An exposed leucine sits on a strand of UPF0235 protein HXY34_02390, from a Thorarchaeota archaeon, at the heart of the site where a 118-residue nanobody is modelled to bind. Every structure and binding outcome described here is computed rather than measured.

The target: MTPKAVEDREKGCVINVVVRPGSKARTLIAEVNDEAIHINLQAQAKDGKANAELVKRLAKTLGVQSSRITILTGHKSRDKTLFISGVASAEALSALRSAVNV

The starting binder: EVQLVESGGGLVQPGGSLRLSCAASDYTSSILYTGWYRQAPGKGREFVAAIFDDDGTKYADSVKGRFTISRDNSKNTVYLQMNSLRAEDTAVYYCAAILLSDLEILYWGQGTQVTVSS

In silico complex, binder last:
């Protein structure tokens, strides 16, 4: 059973995230629940800085190049939908769960 | 080269309806994702609604219950049915798509104006 937070698509997956910009937490992944991945970002919610940090750090967590991550919705919102090309939902979920609070 | 063409915009009174179309003019690959976005004067572009190749849909909270996205695969066209229109829906509406042949690029249309005014 795949949670709603990470769903398979043709040649990739879609990830629902809730970001926490301006966080003092050092760990990227705060929580993985059925609806969304909660993510700590150090950058403030300023034009593009938090989004750039999100893509870069998430790509590293997933073991993919940043170009494989596209923000589909929520460019100016804490609630975002991302498409990750070349990664199945099970692989993405495993990597995200392993990175929780580490 | 794929081109996305929006149509169906226009002037409508509050409470009225419009149906927008997003047609791909160079159909050489299956479309994974089509999203509708809008931009009001002086505002940033915001998400409205989207449909994936498996017919999964997402809607912005501000349009849930009023707007419906759908797809006609025989025409390679995605529709946005907009009901119960309000002045705050006034914007240029853009469609955007991800093709299975180029998963790392979001293609954008030119936009169609929707104006809701008495």
């Amino acid at each position: 059973m795949t949670p709603k937070a990470v769903e398979d698509r043709e040649k990739g997956c879609v990830i629902n995230v809730v970001v926490r910009p301006g966080s003092k937490a050092r760990t990227l992944i705060a929580e993985v629940n059925d609806e969304a991945i909660h993510i700590n970002l150090q950058a403030q919610a300023k034009d593009g800085k938090a989004n750039a940090e999100l893509v870069k750090r998430l790509a590293k967590t997933l073991g993919v190049q940043s170009s494989r991550i596209t923000i589909l919705t929520g460019h100016k919102s804490r609630d975002k939908t991302l498409f990750i090309s070349g990664v199945a939902s099970a692989e993405a979920l495993s990597a995200l769960r392993s990175a929780v609070n580490v | 080269e794929v081109q996305l063409v929006e149509s169906g915009g226009g002037l409508v009174q509050p409470g009225g309806s419009l149906r927008l179309s997003c047609a791909a003019s160079d159909y050489t690959s299956s479309i994974l994702y089509t999203g509708w976005y809008r931009q009001a004067p002086g505002k940033g572009r915001e998400f409205v609604a989207a449909i994936f190749d498996d017919d999964g849909t997402k809607y912005a909270d501000s349009v849930k219950g009023r707007f419906t996205i759908s797809r006609d695969n025989s025409k390679n066209t995605v529709y946005l049915q907009m009901n119960s229109l309000r002045a705050e829906d006034t914007a240029v509406y853009y469609c955007a798509a991800i093709l299975l042949s180029d998963l790392e690029i979001l293609y954008w249309g030119q936009g169609t104006q929707v104006t809701v005014s008495s």

Numbering runs sequentially along each chain, not by an antibody scheme, and that leucine is the target's Leu72. The binder's Tyr33 and Phe52 lean on it, while Tyr37 hydrogen-bonds to its backbone. The binder's Leu32, Ile98 and Leu103 gather around the target's Phe83. Each variant mutates the best binder so far, which we call the baseline.

## Positions 33 and 34

In CDR1, Tyr33 rests on the target's Leu72, and Thr34 has no steady contact. Could phenylalanine in place of Tyr33, with methionine in place of Thr34, give the binder a tighter hold?

No, the predicted hold is looser. No reliable pose emerges, so contacts cannot tell us which mutation is responsible.

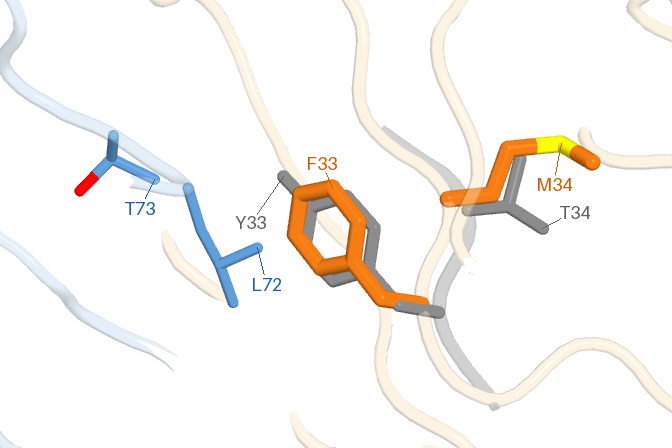
Phenylalanine in place of Tyr33 and methionine in place of Thr34, with old side chains gray, new ones orange, and the target's Leu72 and Thr73 blue. Throughout, dashed lines are the polar contacts of just the one model drawn; some don't hold up in repeat predictions, and the text doesn't count them.

## Positions 33 and 106

Leu106, in CDR3, makes no lasting contact. Does tryptophan in place of Leu106, again with phenylalanine in place of Tyr33, make this binder stickier?

No, it is modelled as about equally sticky, and the baseline stands. Phe33 meets the target's Leu72 and Thr73, and Trp106 its Leu72 and His75. Packing against the target's Arg9, Lys11 and Arg68 is lost, perhaps cancelling those gains.

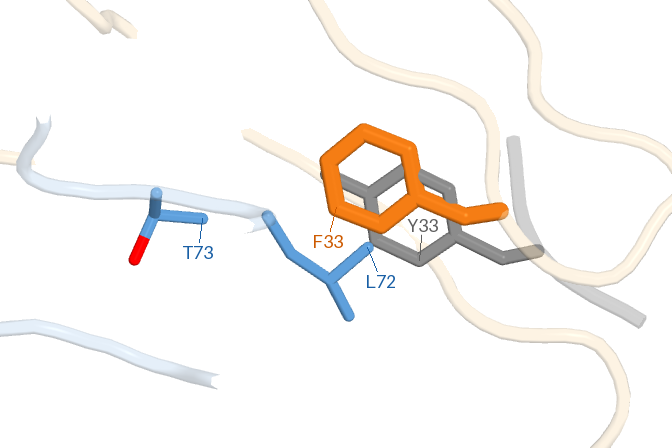
Phenylalanine in place of Tyr33, with the target's Leu72 and Thr73.

## Positions 33 and 58

Lys58, in CDR2, only grazes the target's Asn16 and Thr81. Is a variant with leucine in place of Lys58 and phenylalanine in place of Tyr33 a weaker or stronger partner?

Far stronger, the prediction says, and both mutations enter the baseline. Phe33 stays on the target's Leu72, while Leu58 brushes its Thr73 and Thr81. Such similar contacts explain little, though shedding a charge and a hydroxyl may make this surface cheaper to withdraw from water.

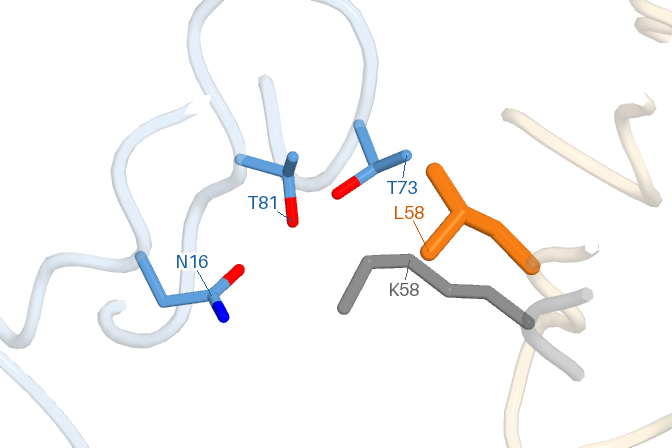
Leucine in place of Lys58, with the target's Asn16, Thr73 and Thr81.

## Position 104

Glu104, in CDR3, lies against the target's Ser67 and Arg68 and hydrogen-bonds to the serine. Would you expect valine in place of Glu104 to improve, impair or maintain binding?

It is predicted to impair binding greatly. Valine still touches Ser67, but the hydrogen bond and the Arg68 contact disappear. This polar patch probably needs a longer side chain capable of hydrogen bonding.

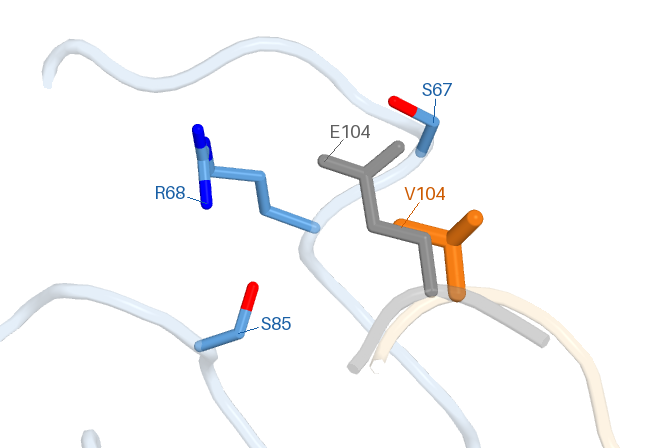
Valine in place of Glu104, with the target's Ser67, Arg68 and Ser85.

## Positions 32 and 54

Leu32, in CDR1, contacts the target's Glu10 and Phe83, and Asp54, in CDR2, forms a salt bridge with its Arg9. Could tryptophan in place of Leu32 and tyrosine in place of Asp54 tighten the hold?

No, the computed hold is far looser. The binder adopts another pose, with Trp32 on the target's Ser67 and Tyr54 just reaching its Ser85. Added bulk and a lost charge pair could both disfavor the earlier arrangement.

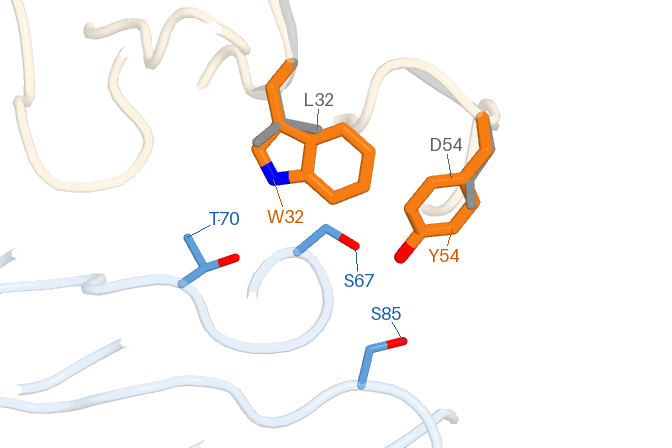
Tryptophan in place of Leu32 and tyrosine in place of Asp54, with the target's Ser67, Thr70 and Ser85 and the old binder laid onto the new pose.

## Position 54

Does tyrosine in place of Asp54 alone, giving up the salt bridge to the target's Arg9, make the binder stickier?

No, it is modelled as less sticky. The pose again changes, leaving Tyr54 skimming the target's Phe83 and Ser85. The aspartate may help orient the binder, and the larger loss in the previous variant suggests that Trp32 adds harm there.

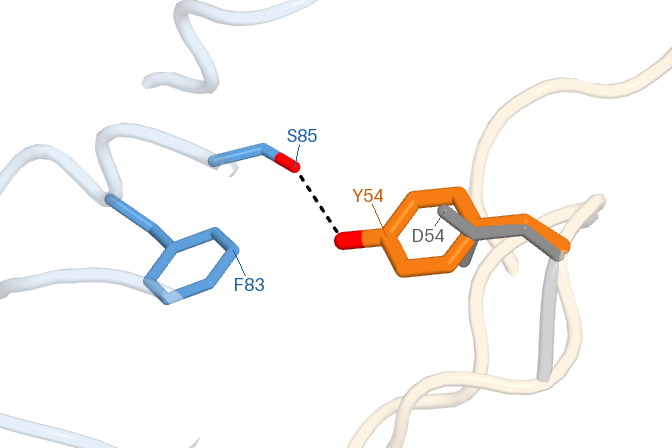
Tyrosine in place of Asp54, with the target's Phe83 and Ser85 and the old binder laid onto the new pose.

## Position 98

Ile98, in CDR3, now has only light contact with the target's Leu72 and Phe83. Does valine in place of Ile98 make a weaker or stronger partner?

Far weaker, by prediction. The pose shifts, and Val98 only grazes the target's Thr70. The binder's Phe52 trades the target's Arg9 for Phe83, and its Leu32 leaves the target's Glu10. Valine is just one carbon smaller, so isoleucine may act as a spacer that seats the surrounding loops.

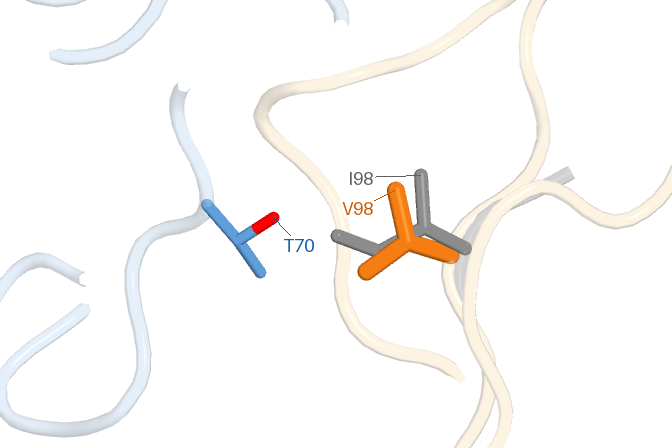
Valine in place of Ile98, with the target's Thr70 and the old binder laid onto the new pose.

## Position 106

The binder's Leu106 still has no steady partner. Will tryptophan in place of Leu106 improve, impair or maintain binding in this baseline?

It improves predicted binding and is carried forward. The broad ring reaches the target's Thr70 and Leu72, plausibly covering surface that leucine cannot. The binder's Asp53 gains a salt bridge to the target's Lys11, and Asp54 a hydrogen bond to the target's Glu10 backbone, though some packing elsewhere is lost. This variant differs from the earlier Trp106 variant only by Leu58, which points to that leucine's value too.

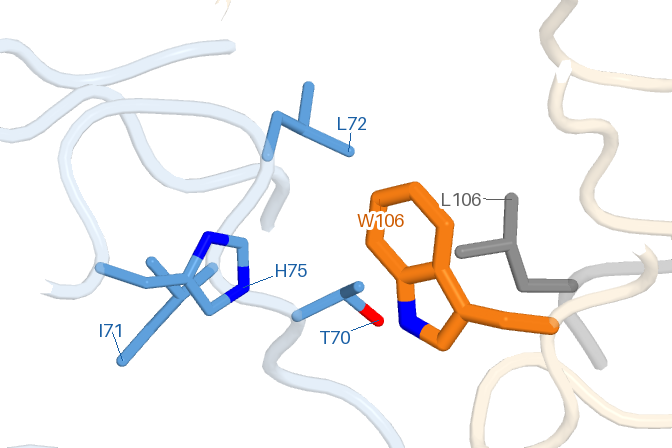
Tryptophan in place of Leu106, with the target's Thr70, Ile71, Leu72 and His75.

## Positions 32 and 52

Leu32 touches the target's Phe83, while Phe52, in CDR2, nestles among its Arg9, Val14, Leu72 and Phe83. Could valine in place of Leu32 and arginine in place of Phe52 give a tighter hold?

No, a far looser one is predicted. In a different pose, Val32 has no steady contact, and Arg52 hydrogen-bonds to the target's Thr70 and Ser67 backbone but sits near the like charge of Arg68. The largely nonpolar seat of Phe52 probably suits arginine poorly, although valine may share the blame.

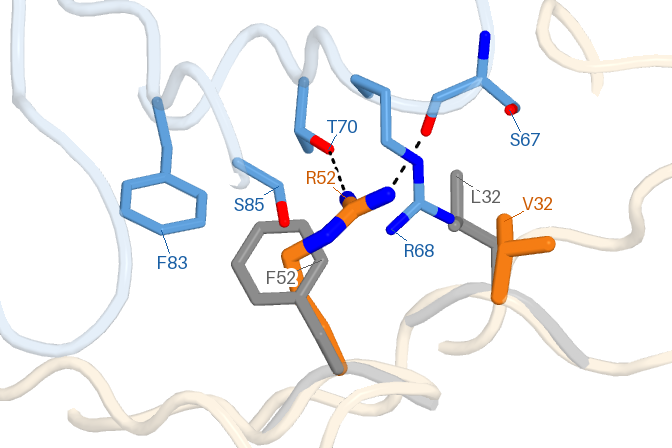
Arginine in place of Phe52 and valine in place of Leu32, with the target's Ser67, Arg68, Thr70 and Phe83 and the old binder laid onto the new pose.

## Positions 57 and 58

In CDR2, Thr57 brushes the target's Arg9, and Leu58 its Leu72, Thr73 and Thr81. Do glutamine in place of Thr57 and serine in place of Leu58 make the binder stickier?

No, it is computed to be much less sticky, with no dependable pose to inspect. Losing leucine's nonpolar cover is one possible cause, but we cannot separate the mutations.

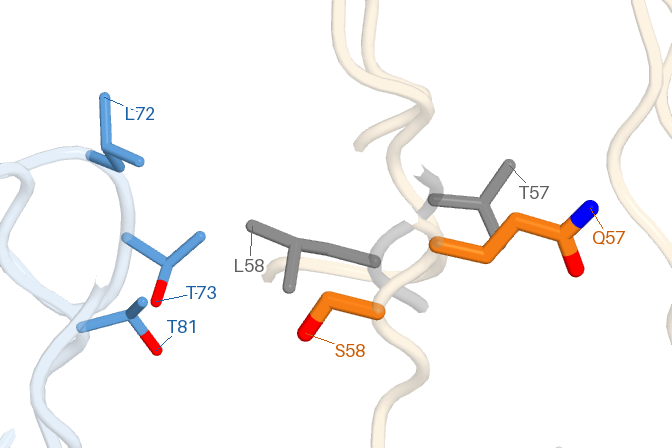
Serine in place of Leu58 and glutamine in place of Thr57, with the target's Leu72, Thr73 and Thr81.

## Positions 33 and 103

Phe33 rests on the target's Leu72. Leu103, in CDR3, presses on the target's Phe83 and hydrogen-bonds through its backbone to Thr70. With valine in place of Phe33 and asparagine in place of Leu103, is the binder a weaker or stronger partner?

Much weaker, it appears from the modelling. The backbone bond survives, but Asn103 loses Phe83 and Val33 scarcely reaches Leu72. Thinner packing on both hydrophobic residues is the likely cost.

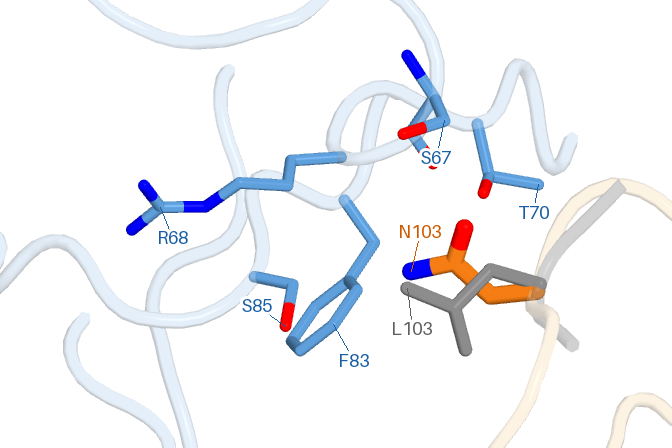
Asparagine in place of Leu103, with the target's Ser67, Arg68, Thr70, Phe83 and Ser85.

## Position 103

Given that Leu103 engages the target's Thr70 and Phe83, should phenylalanine in place of Leu103 improve, impair or maintain binding?

Predicted binding is greatly impaired. The ring lies against the target's Ser67, Arg68 and Ser85, giving up both of leucine's interactions. Shape seems to matter here as well as hydrophobicity.

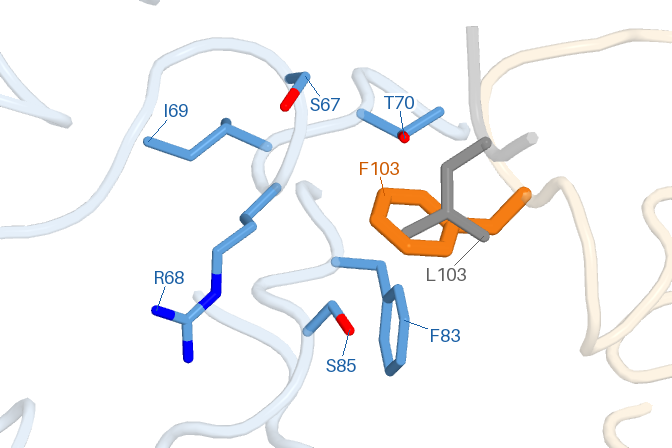
Phenylalanine in place of Leu103, with the target's Ser67, Arg68, Thr70, Phe83 and Ser85.

## Positions 104 and 105

Glu104 now simply rests against the target's Ser67, and its CDR3 neighbor Ile105 has no steady contact. Could glutamine in place of Glu104 and threonine in place of Ile105 tighten the hold?

Yes, the predicted hold is tighter, and both join the baseline. Gln104 hydrogen-bonds to the target's backbone at Ser67 and Ile69, and Leu103 gains packing on the target's Arg68 and Thr70. Unlike a carboxylate, an amide can donate hydrogen bonds to backbone carbonyls, which may explain the gain. Thr105 remains out of contact but could contribute indirectly.

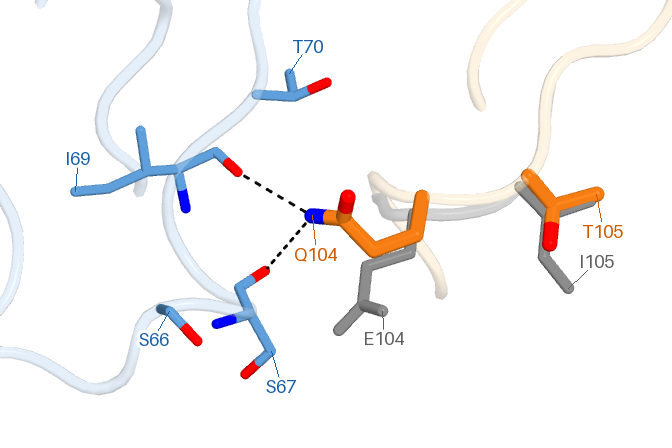
Glutamine in place of Glu104 and threonine in place of Ile105, with the target's Ser66, Ser67, Ile69 and Thr70.

## Positions 58 and 106

Leu58 skims the target's Leu72, Thr73 and Thr81, while Trp106 now covers its Leu72 and His75. Do histidine in place of Leu58 and methionine in place of Trp106 make the binder stickier?

No, far less sticky in the prediction. His58 finds no steady contact, and Met106 only grazes Leu72. Both changes plausibly uncover this strand, in shares we cannot assign.

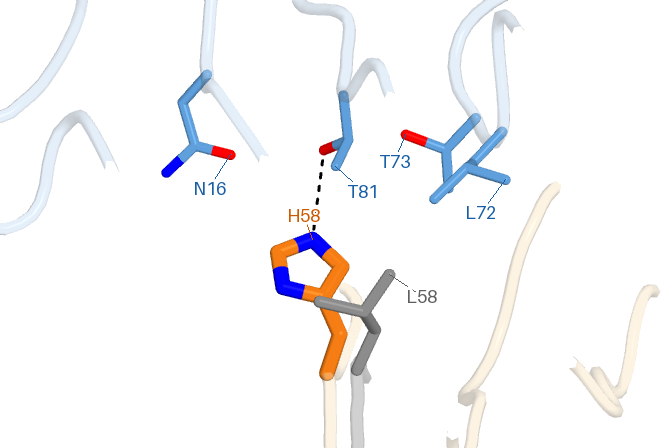
Histidine in place of Leu58, with the target's Asn16, Leu72, Thr73 and Thr81.

## Exchanging residues 33 and 103

Phe33 contacts the target's Leu72, and Leu103 its Arg68, Thr70 and Phe83. Is a variant with leucine in place of Phe33 and phenylalanine in place of Leu103 a weaker or stronger partner?

Far weaker, as modelled. Leu33 keeps Leu72, and Phe103 keeps Phe83 and the backbone bond but no longer nestles against Arg68 or Thr70. Trp106 also leaves the target's His75. Phe103 is a suspect, having fared badly alone.

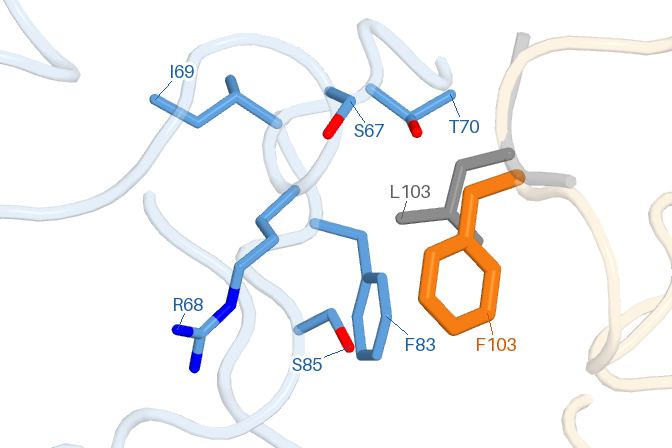
Phenylalanine in place of Leu103, with the target's Arg68, Thr70, Phe83 and Ser85.

## Positions 52 and 56

In CDR2, Phe52 touches the target's Arg9, Val14 and Leu72, and Gly56 just reaches Arg9. Would tryptophan in place of Phe52 and tyrosine in place of Gly56 improve, impair or maintain binding?

They are expected to impair it severely. Trp52 keeps the same partners, and Tyr56 adds hydrogen bonds to the target's Glu7 and Arg9, yet the binder's Asp53 and Asp54 both lose their salt bridges. Extra bulk, or the loss of glycine's flexibility, may distort the loop.

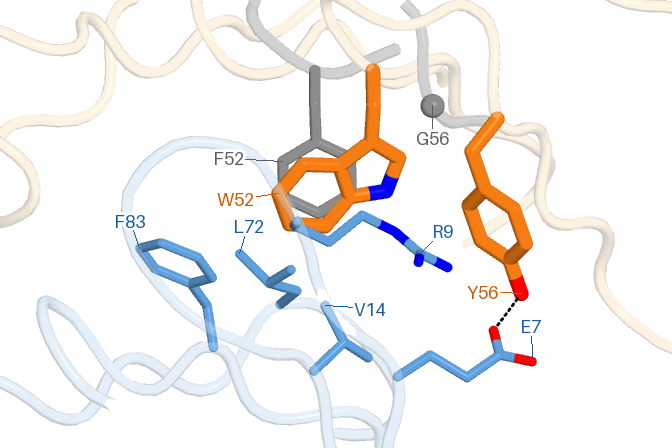
Tryptophan in place of Phe52 and tyrosine in place of Gly56, with the target's Glu7, Arg9, Val14 and Leu72.

## What does this target want?

The best design, predicted to bind far better than the start, carries the new residues Phe33, Leu58, Gln104, Thr105 and Trp106.

Its sequence: EVQLVESGGGLVQPGGSLRLSCAASDYTSSILFTGWYRQAPGKGREFVAAIFDDDGTLYADSVKGRFTISRDNSKNTVYLQMNSLRAEDTAVYYCAAILLSDLQTWYWGQGTQVTVSS

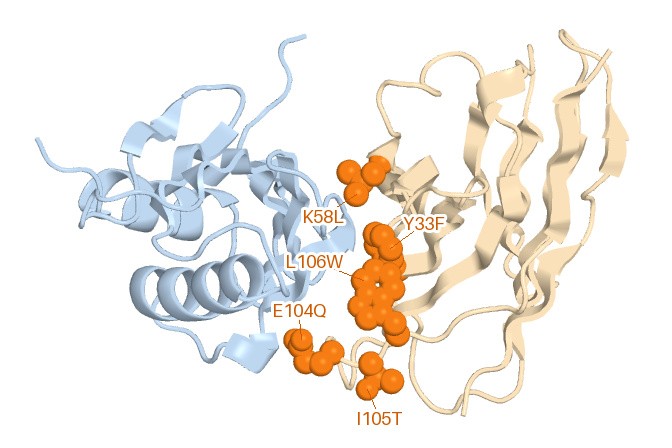
The whole final complex, with the target pale blue, the binder pale orange, and side chains that differ from the start as orange spheres.

The predictions favor closely fitted nonpolar cover over the target's strands. The binder's Phe33, Phe52 and Trp106 surround the target's Leu72, while its Leu32 and Leu103 meet the target's Phe83 and its framework Phe47 meets Thr73. Leucine at binder position 58 and isoleucine at 98 are preferred despite their light contacts.

Around that core, they favor well-placed polar groups. The binder's Tyr37 and Gln104 hydrogen-bond to the target's backbone, and its Asp53 and Asp54 pair with the target's Lys11 and Arg9.

They argue against a ring at binder position 103, valine at 98 or 104, and trading the charge at 54 for tyrosine. Less certainly, since those mutations come in pairs, they also discourage putting polar residues into the nonpolar core or crowding CDR2 with large aromatics.